The binder covers a largely hydrophobic patch on a bacterial acyl carrier protein, where leucines and valines from short helices and an adjoining loop lie beside a serine.

Target sequence: MPSNAVREKIRAFLVRQFPRARVRGLTDTDALLESGVLDSLGVLELVAYLEKGFEISIADEQLVLENFQTIERIAAFVEGQLQDRSRPTSDRHDRTRFQP

The starting design is a nanobody, numbered sequentially rather than by an antibody scheme: QVQLVESGGGLVQAGGSLRLSCVVSGSVSGVASLGWYRQAPGKQRELVAAIDLFGILEYVDSVKGRFTISKDNAKKTVYLQMNSLKPEDTADYFCNLIRYIGGTIEVWGQGTQVTVSS

Predicted starting complex, target first:
């Protein structure tokens, strides 16, 4: 999926799920963790949404601050997972597609 | 199911130390928060210390510098090292875990009593 589409899905989820995300149109570079828009529970809720929506698997060790600072970073992380999904840990395919 | 079992409470003189342990049994996936709360008689339960998803530590102001929260992932155990104990630290201490598995689940231990005598 294109990077804009991923960012828009993330933004829509944040705005729908978290009251603090509704202030003045959340930008792709707004700090989500420092601002309190996302906390640890919120990150896990978002991860579940992304895993289901994009049919990807996000390992616990990938849940680091760097990946969840902003919509832009979350989207870049998801884009990377979509590309790596074509080849599972040892045999994922290299194309960025949803899997059956 | 996740279960929490606390140990290490007891009677100690002011200025002394105790180490509380909380063994987590069952699945440990999706853990947003793991920590310690306390409740003194007639008071509301309050956060003492917690470790979030990212490993960031939080303490209530009254215990900063005296209490240290830590965990050992291999043993699935969370510790609270309590130093320089004061009578006002007297309370039931509860281990708490918050996880998300298609919904939010909060788990509490049974508690362990800490009594600090003057």
């Amino acid at each position: 999926m294109p990077s804009n589409a991923v960012r828009e899905k993330i933004r829509a989820f944040l705005v729908r799920q978290f009251p603090r995300a509704r202030v003045r149109g959340l930008t792709d570079t707004d700090a989500l963790l420092e601002s309190g828009v996302l906390d640890s529970l919120g990150v896990l809720e978002l991860v579940a949404y992304l895993e289901k929506g994009f049919e990807i698997s996000i390992a616990d060790e990938q849940l680091v601050l760097e990946n969840f600072q902003t919509i832009e970073r979350i989207a870049a992380f998801v884009e990377g997972q979509l590309q790596d999904r074509s080849r599972p840990t040892s045999d994922r395919h290299d194309r960025t597609r949803f899997q059956p | 199911q996740v279960q929490l079992v606390e140990s290490g409470g007891g009677l100690v003189q002011a200025g002394g130390s105790l180490r509380l342990s909380c063994v987590v049994s069952g699945s440990v996936s999706g853990v947003a928060s793991l920590g310690w709360y306390r409740q003194a008689p007639g008071k509301q339960r309050e956060l003492v210390a917690a470790i979030d998803l990212f490993g960031i530590l939080e303490y209530v102001d009254s215990v900063k510098g005296r209490f240290t929260i830590s965990k050992d992932n291999a043993k699935k155990t969370v510790y609270l090292q309590m130093n320089s104990l004061k009578p006002e630290d007297t309370a039931d201490y509860f281990c708490n875990l918050i996880r998300y598995i298609g919904g939010t689940i909060e788990v509490w231990g049974q508690g362990t009593q800490v009594t600090v005598s003057s």

All structures and binding changes here are computed, not measured in the lab. Each variant is built from and compared with the reference, the best design so far.

## Variant 1: positions 32 and 54

Leucine replaces Ala32 in CDR1, which touches target Ser40 and Leu41, and glycine replaces Phe54 in CDR2, which rests on target Leu33, Val43, Leu63, Val64 and Leu65. Predicted binding trails the reference by far, with no reliable pose. Crowding at 32 or lost packing at 54 could be responsible.

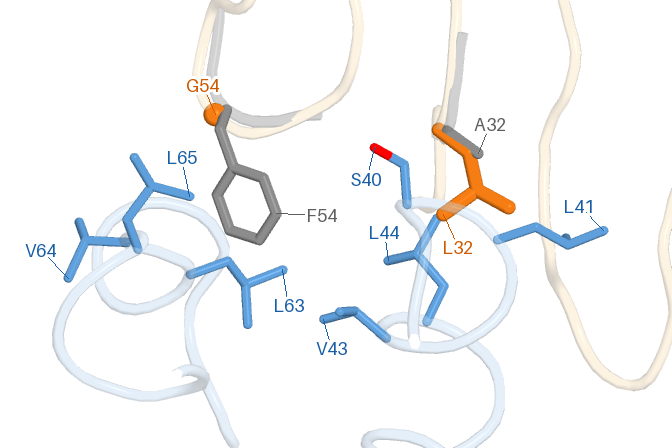
Leu32 and Gly54 overlaid on the reference pose near target Ser40, Leu41 and Leu63, with old side chains gray, new ones orange and target residues blue. Throughout, dashed lines are the polar contacts of just the one model drawn; the text counts only contacts that most of the models share.

## Variant 2: position 54

Asparagine takes the place of Phe54, the ring in that hydrophobic cluster. The modelled interface is much worse, and its geometry uncertain. A small polar amide probably cannot cover so many nonpolar side chains.

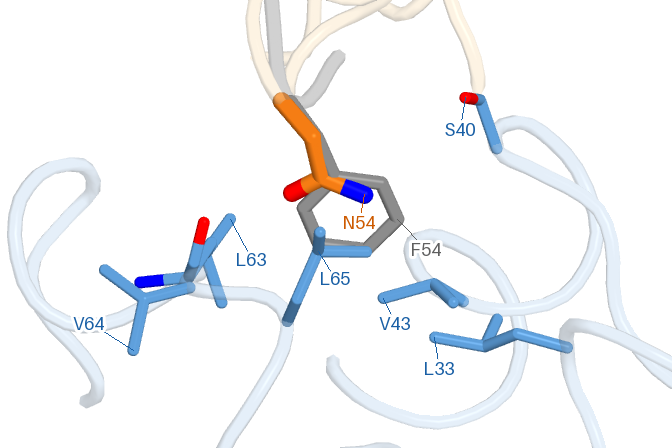
Asparagine for Phe54, overlaid on the reference pose near target Leu33, Val43 and Leu65.

## Variant 3: position 53

Isoleucine replaces Leu53 in CDR2, which lies against target Ser40, Val43 and Leu44 and hydrogen-bonds to that serine through its backbone. The substitution is predicted to reduce affinity, and no dependable pose emerges. Since both residues are hydrophobic, shape likely matters: isoleucine branches closer to the backbone.

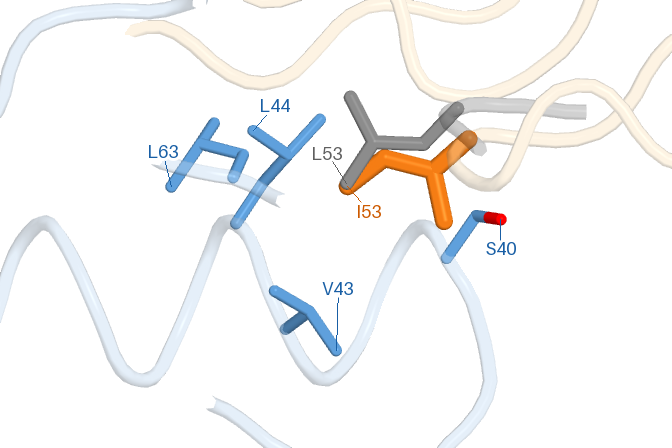
Isoleucine for Leu53, overlaid on the reference pose near target Ser40, Val43 and Leu44.

## Variant 4: position 100

Glutamate replaces Tyr100 in CDR3, which contacts target Leu41, Leu44 and Glu45. This makes computed binding much weaker and leaves the docking unresolved. It plausibly removes a broad packing surface while bringing negative charge near target Glu45.

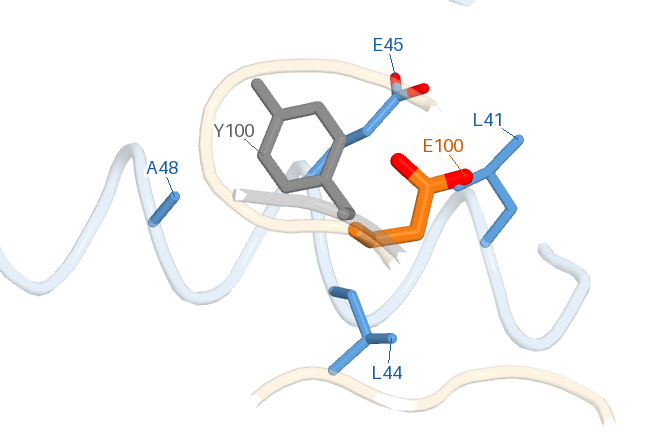
Glutamate for Tyr100, overlaid on the reference pose near target Leu41, Leu44 and Glu45.

## Variant 5: position 100

Aspartate stands in for Tyr100 against the same helix. The prediction is strongly unfavorable, again without a trustworthy pose. Both acids fare poorly, suggesting trouble with the charge, the missing ring or both.

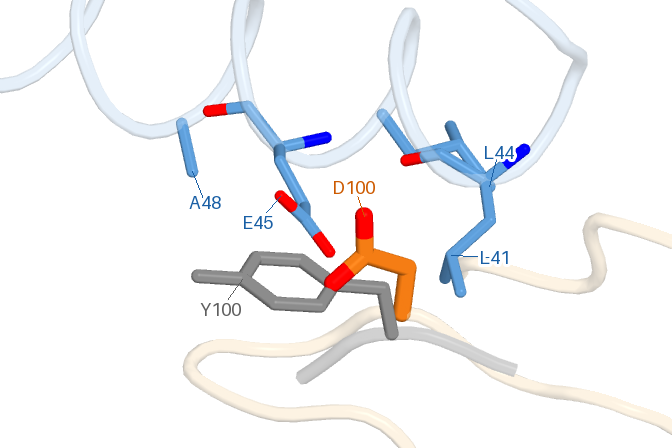
Aspartate for Tyr100, overlaid on the reference pose near target Leu41, Leu44 and Glu45.

## Variant 6: position 104

This variant has tryptophan in place of Thr104, a CDR3 residue touching target Leu41. Its predicted binding falls behind the reference. Its placement is uncertain, but the indole may be too bulky here.

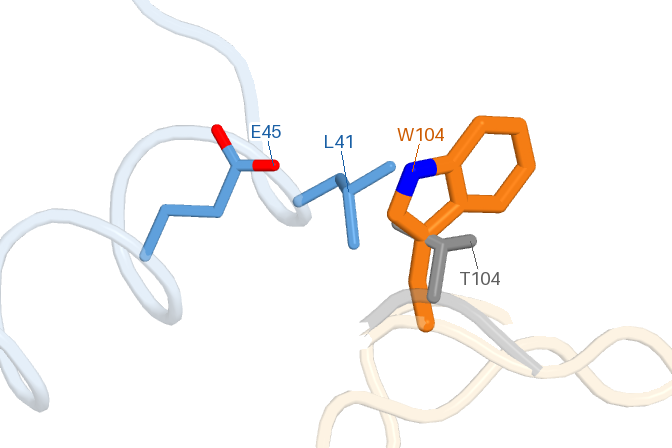
Tryptophan for Thr104, with target Leu41 and Glu45.

## Variant 7: positions 52 and 104

Glutamate replaces Asp52 in CDR2, which grazes target Ser40, and glycine replaces Thr104 beside target Leu41. The modelled interface is far worse, with no settled pose. Glycine may sacrifice packing or loosen CDR3, though this pair alone cannot assign the loss.

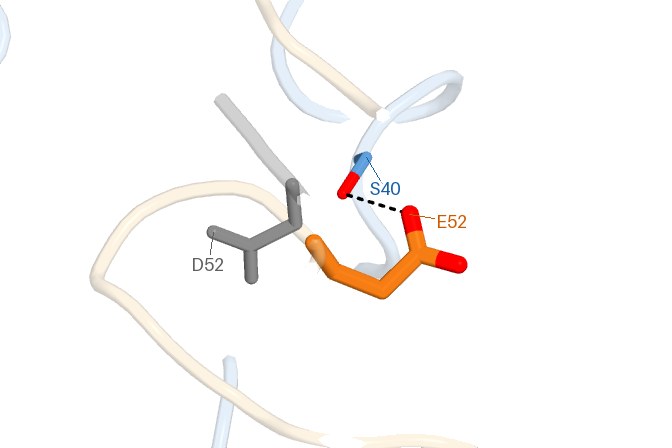
Glutamate for Asp52, with target Ser40.

## Variant 8: position 52

Glutamate alone replaces Asp52, at the edge of contact with target Ser40. The substitution is predicted to enhance affinity and is carried into the new reference. Glu52 hydrogen-bonds to the serine, probably because its extra methylene supplies the reach. This points to Gly104 as the previous variant's liability.

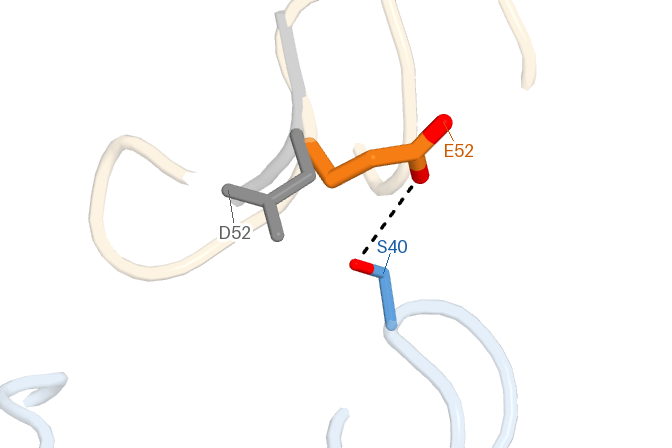
Glutamate for Asp52, with target Ser40.

## Variant 9: positions 58 and 104

Lysine replaces Glu58 in CDR2, which has no lasting target contact, and aspartate replaces Thr104 next to target Leu41. Together they make expected binding much weaker, and no reliable pose forms. A carboxylate may suit the leucine poorly, but the two effects cannot be separated.

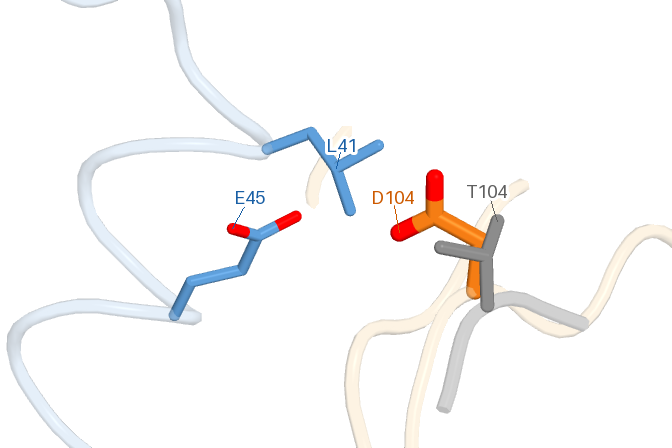
Aspartate for Thr104, overlaid on the reference pose near target Leu41 and Glu45.

## Variant 10: position 53

Aspartate replaces Leu53, which sits against target Ser40, Val43 and Leu44. The computed effect is highly unfavorable, and the docking is unclear. Burying a charge against valine and leucine is probably costly.

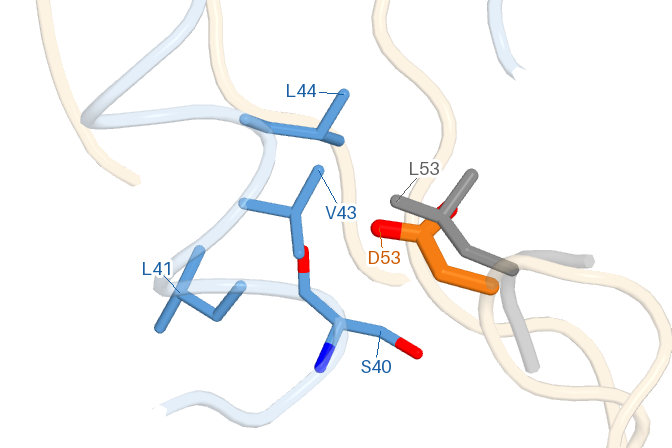
Aspartate for Leu53, overlaid on the reference pose near target Ser40, Val43 and Leu44.

## Variant 11: positions 30 and 104

Lysine replaces Gly30 in CDR1, which only brushes target Leu44, and alanine replaces Thr104 on target Leu41. Predicted binding far surpasses the reference, and both substitutions are carried forward.

Lys30 lies along target Leu44 and Leu63, forms salt bridges with target Glu51 and Asp60, and hydrogen-bonds to the backbone of target Ile58. Its own backbone bonds to target Asp60. Ala104 keeps the contact with target Leu41. Lysine's nonpolar stem and charged tip appear well matched to this acidic rim, although neither substitution is tested alone.

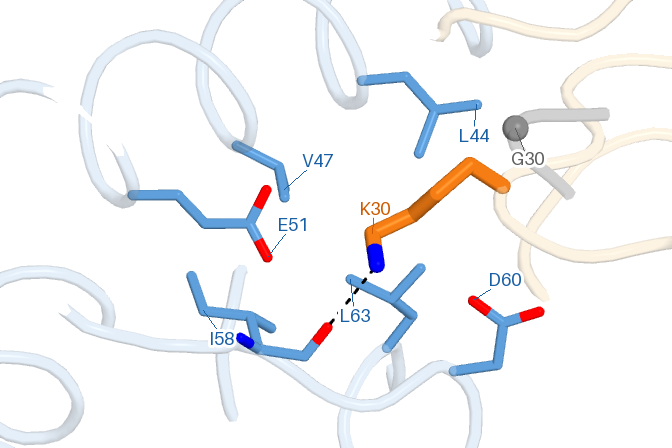
Lysine for Gly30, with target Leu44, Glu51, Ile58, Asp60 and Leu63.

## Variant 12: positions 30 and 55

Glycine returns in place of Lys30, the partner of target Glu51 and Asp60, and asparagine replaces Gly55 in CDR2, which makes no persistent contact. The modelled interface is much worse. Gly30 merely skims target Leu44 and Asn55 gains no steady contact, while the backbone of binder Ala32 picks up a hydrogen bond to target Ser40. Losing the lysine's network is the likely cause, though Asn55 may contribute.

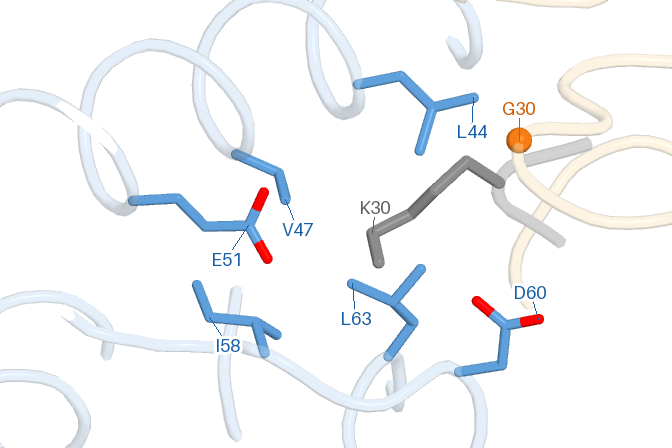
Glycine for Lys30, with target Leu44, Glu51, Ile58 and Asp60.

## Variant 13: position 54

Isoleucine replaces Phe54 in the target's leucine and valine cluster. The substitution is predicted to reduce affinity sharply. Ile54 keeps the ring's other partners but misses target Val43, and binder Lys30 loses touch with target Leu63. Hydrophobicity alone seems insufficient without the ring's reach.

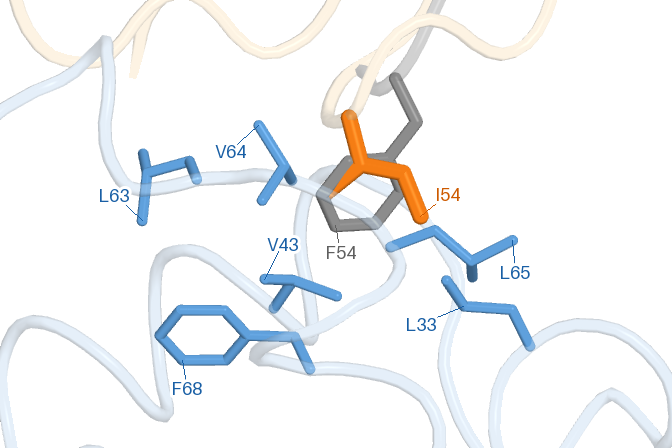
Isoleucine for Phe54, with target Leu33, Val43, Leu63, Val64 and Leu65.

## Variant 14: position 29

Threonine replaces Ser29 in CDR1, which just reaches target Asp60. This leaves computed binding about the same, so the reference keeps serine. Thr29 rests against the aspartate, but this peripheral contact apparently adds little.

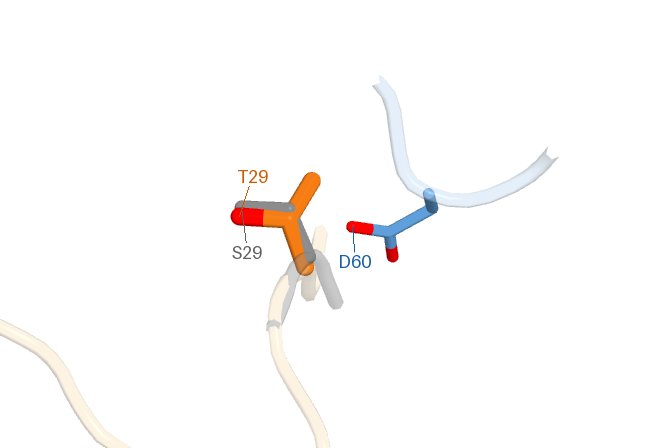
Threonine for Ser29, with target Asp60.

## Variant 15: positions 29 and 53

Alanine replaces Ser29 near target Asp60, and phenylalanine replaces Leu53 against target Ser40, Val43 and Leu44. The prediction is very unfavorable, with no dependable pose. The ring may overfill the space at 53, but Ala29 could share responsibility.

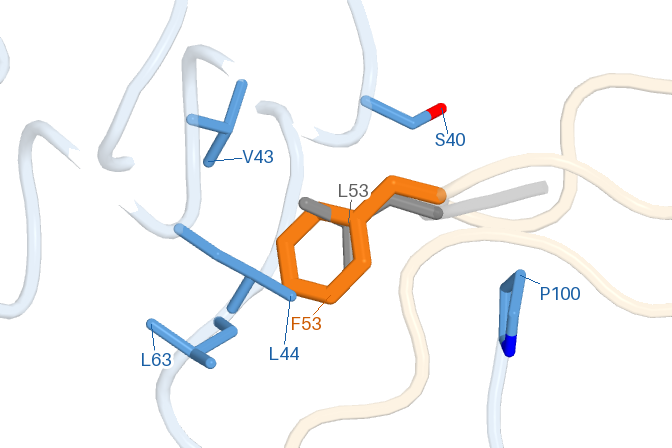
Phenylalanine for Leu53, with target Ser40, Val43, Leu44 and Leu63.

## Variant 16: position 29

Tryptophan takes the place of Ser29, on the fringe of target Asp60. Predicted binding lags far behind the reference, and the pose is uncertain. Where threonine fits, a large indole may disturb the loop carrying binder Lys30.

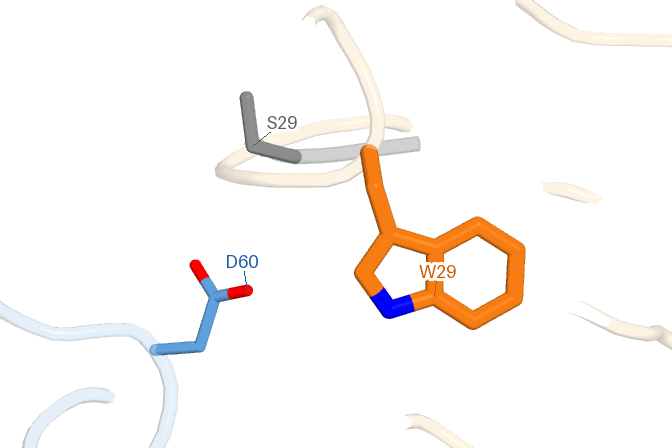
Tryptophan for Ser29, with target Asp60.

## Variant 17: position 30

Arginine replaces Lys30, which spans target Leu44 and Leu63 to reach Glu51, Asp60 and Ile58. The modelled interface is about equal, and lysine stays. Arg30 loses the packing on target Leu63 but preserves the salt bridges and hydrogen bonds, suggesting that either long, positive side chain serves.

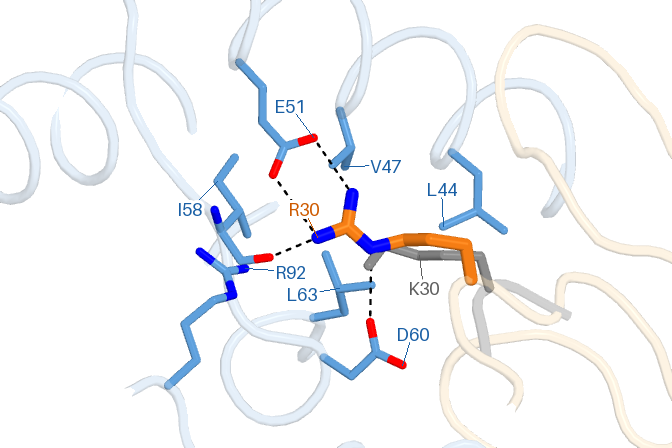
Arginine for Lys30, with target Leu44, Glu51, Ile58 and Asp60.

## Variant 18: position 54

Glycine alone replaces Phe54, which covers target Leu33, Val43 and Leu63 through Leu65. The substitution is predicted to cut affinity heavily. Only a glancing contact with target Leu65 remains, so the loss likely comes from uncovering the cluster.

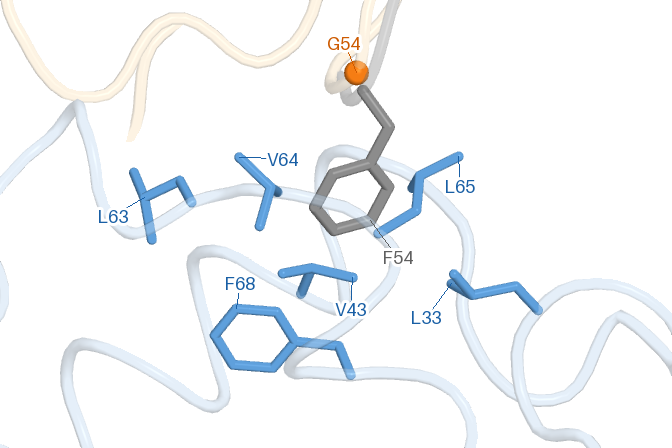
Glycine for Phe54, with target Leu33, Val43, Leu63, Val64 and Leu65.

## What this target favors

The best design overall is variant 11, with lysine in place of Gly30, glutamate in place of Asp52 and alanine in place of Thr104. Its interface is confidently modelled, and its predicted binding is far better than that of the starting design.

Final sequence: QVQLVESGGGLVQAGGSLRLSCVVSGSVSKVASLGWYRQAPGKQRELVAAIELFGILEYVDSVKGRFTISKDNAKKTVYLQMNSLKPEDTADYFCNLIRYIGGAIEVWGQGTQVTVSS

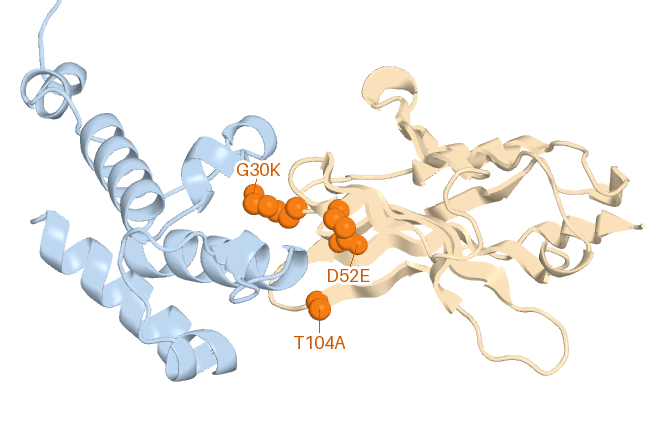
The final complex, with the target pale blue, the binder pale orange and side chains that differ from the start as orange spheres.

The predictions favor a closely fitted hydrophobic center: binder Phe54 on the target's leucine and valine cluster, Leu53 against target Val43 and Leu44, and Tyr100 along target Leu41, Leu44, Glu45 and Ala48. Around it, they favor lysine or arginine at binder position 30 to reach target Glu51 and Asp60, and glutamate at 52 to bond with target Ser40. Small side chains suit the edges, with serine or threonine at 29 and alanine retained at 32 and 104.

They disfavor acids at 53 or 100, smaller side chains at 54, and tryptophan at 29 or 104. Even isoleucine for Leu53 is predicted to weaken binding, so this surface appears to select for shape as well as hydrophobicity.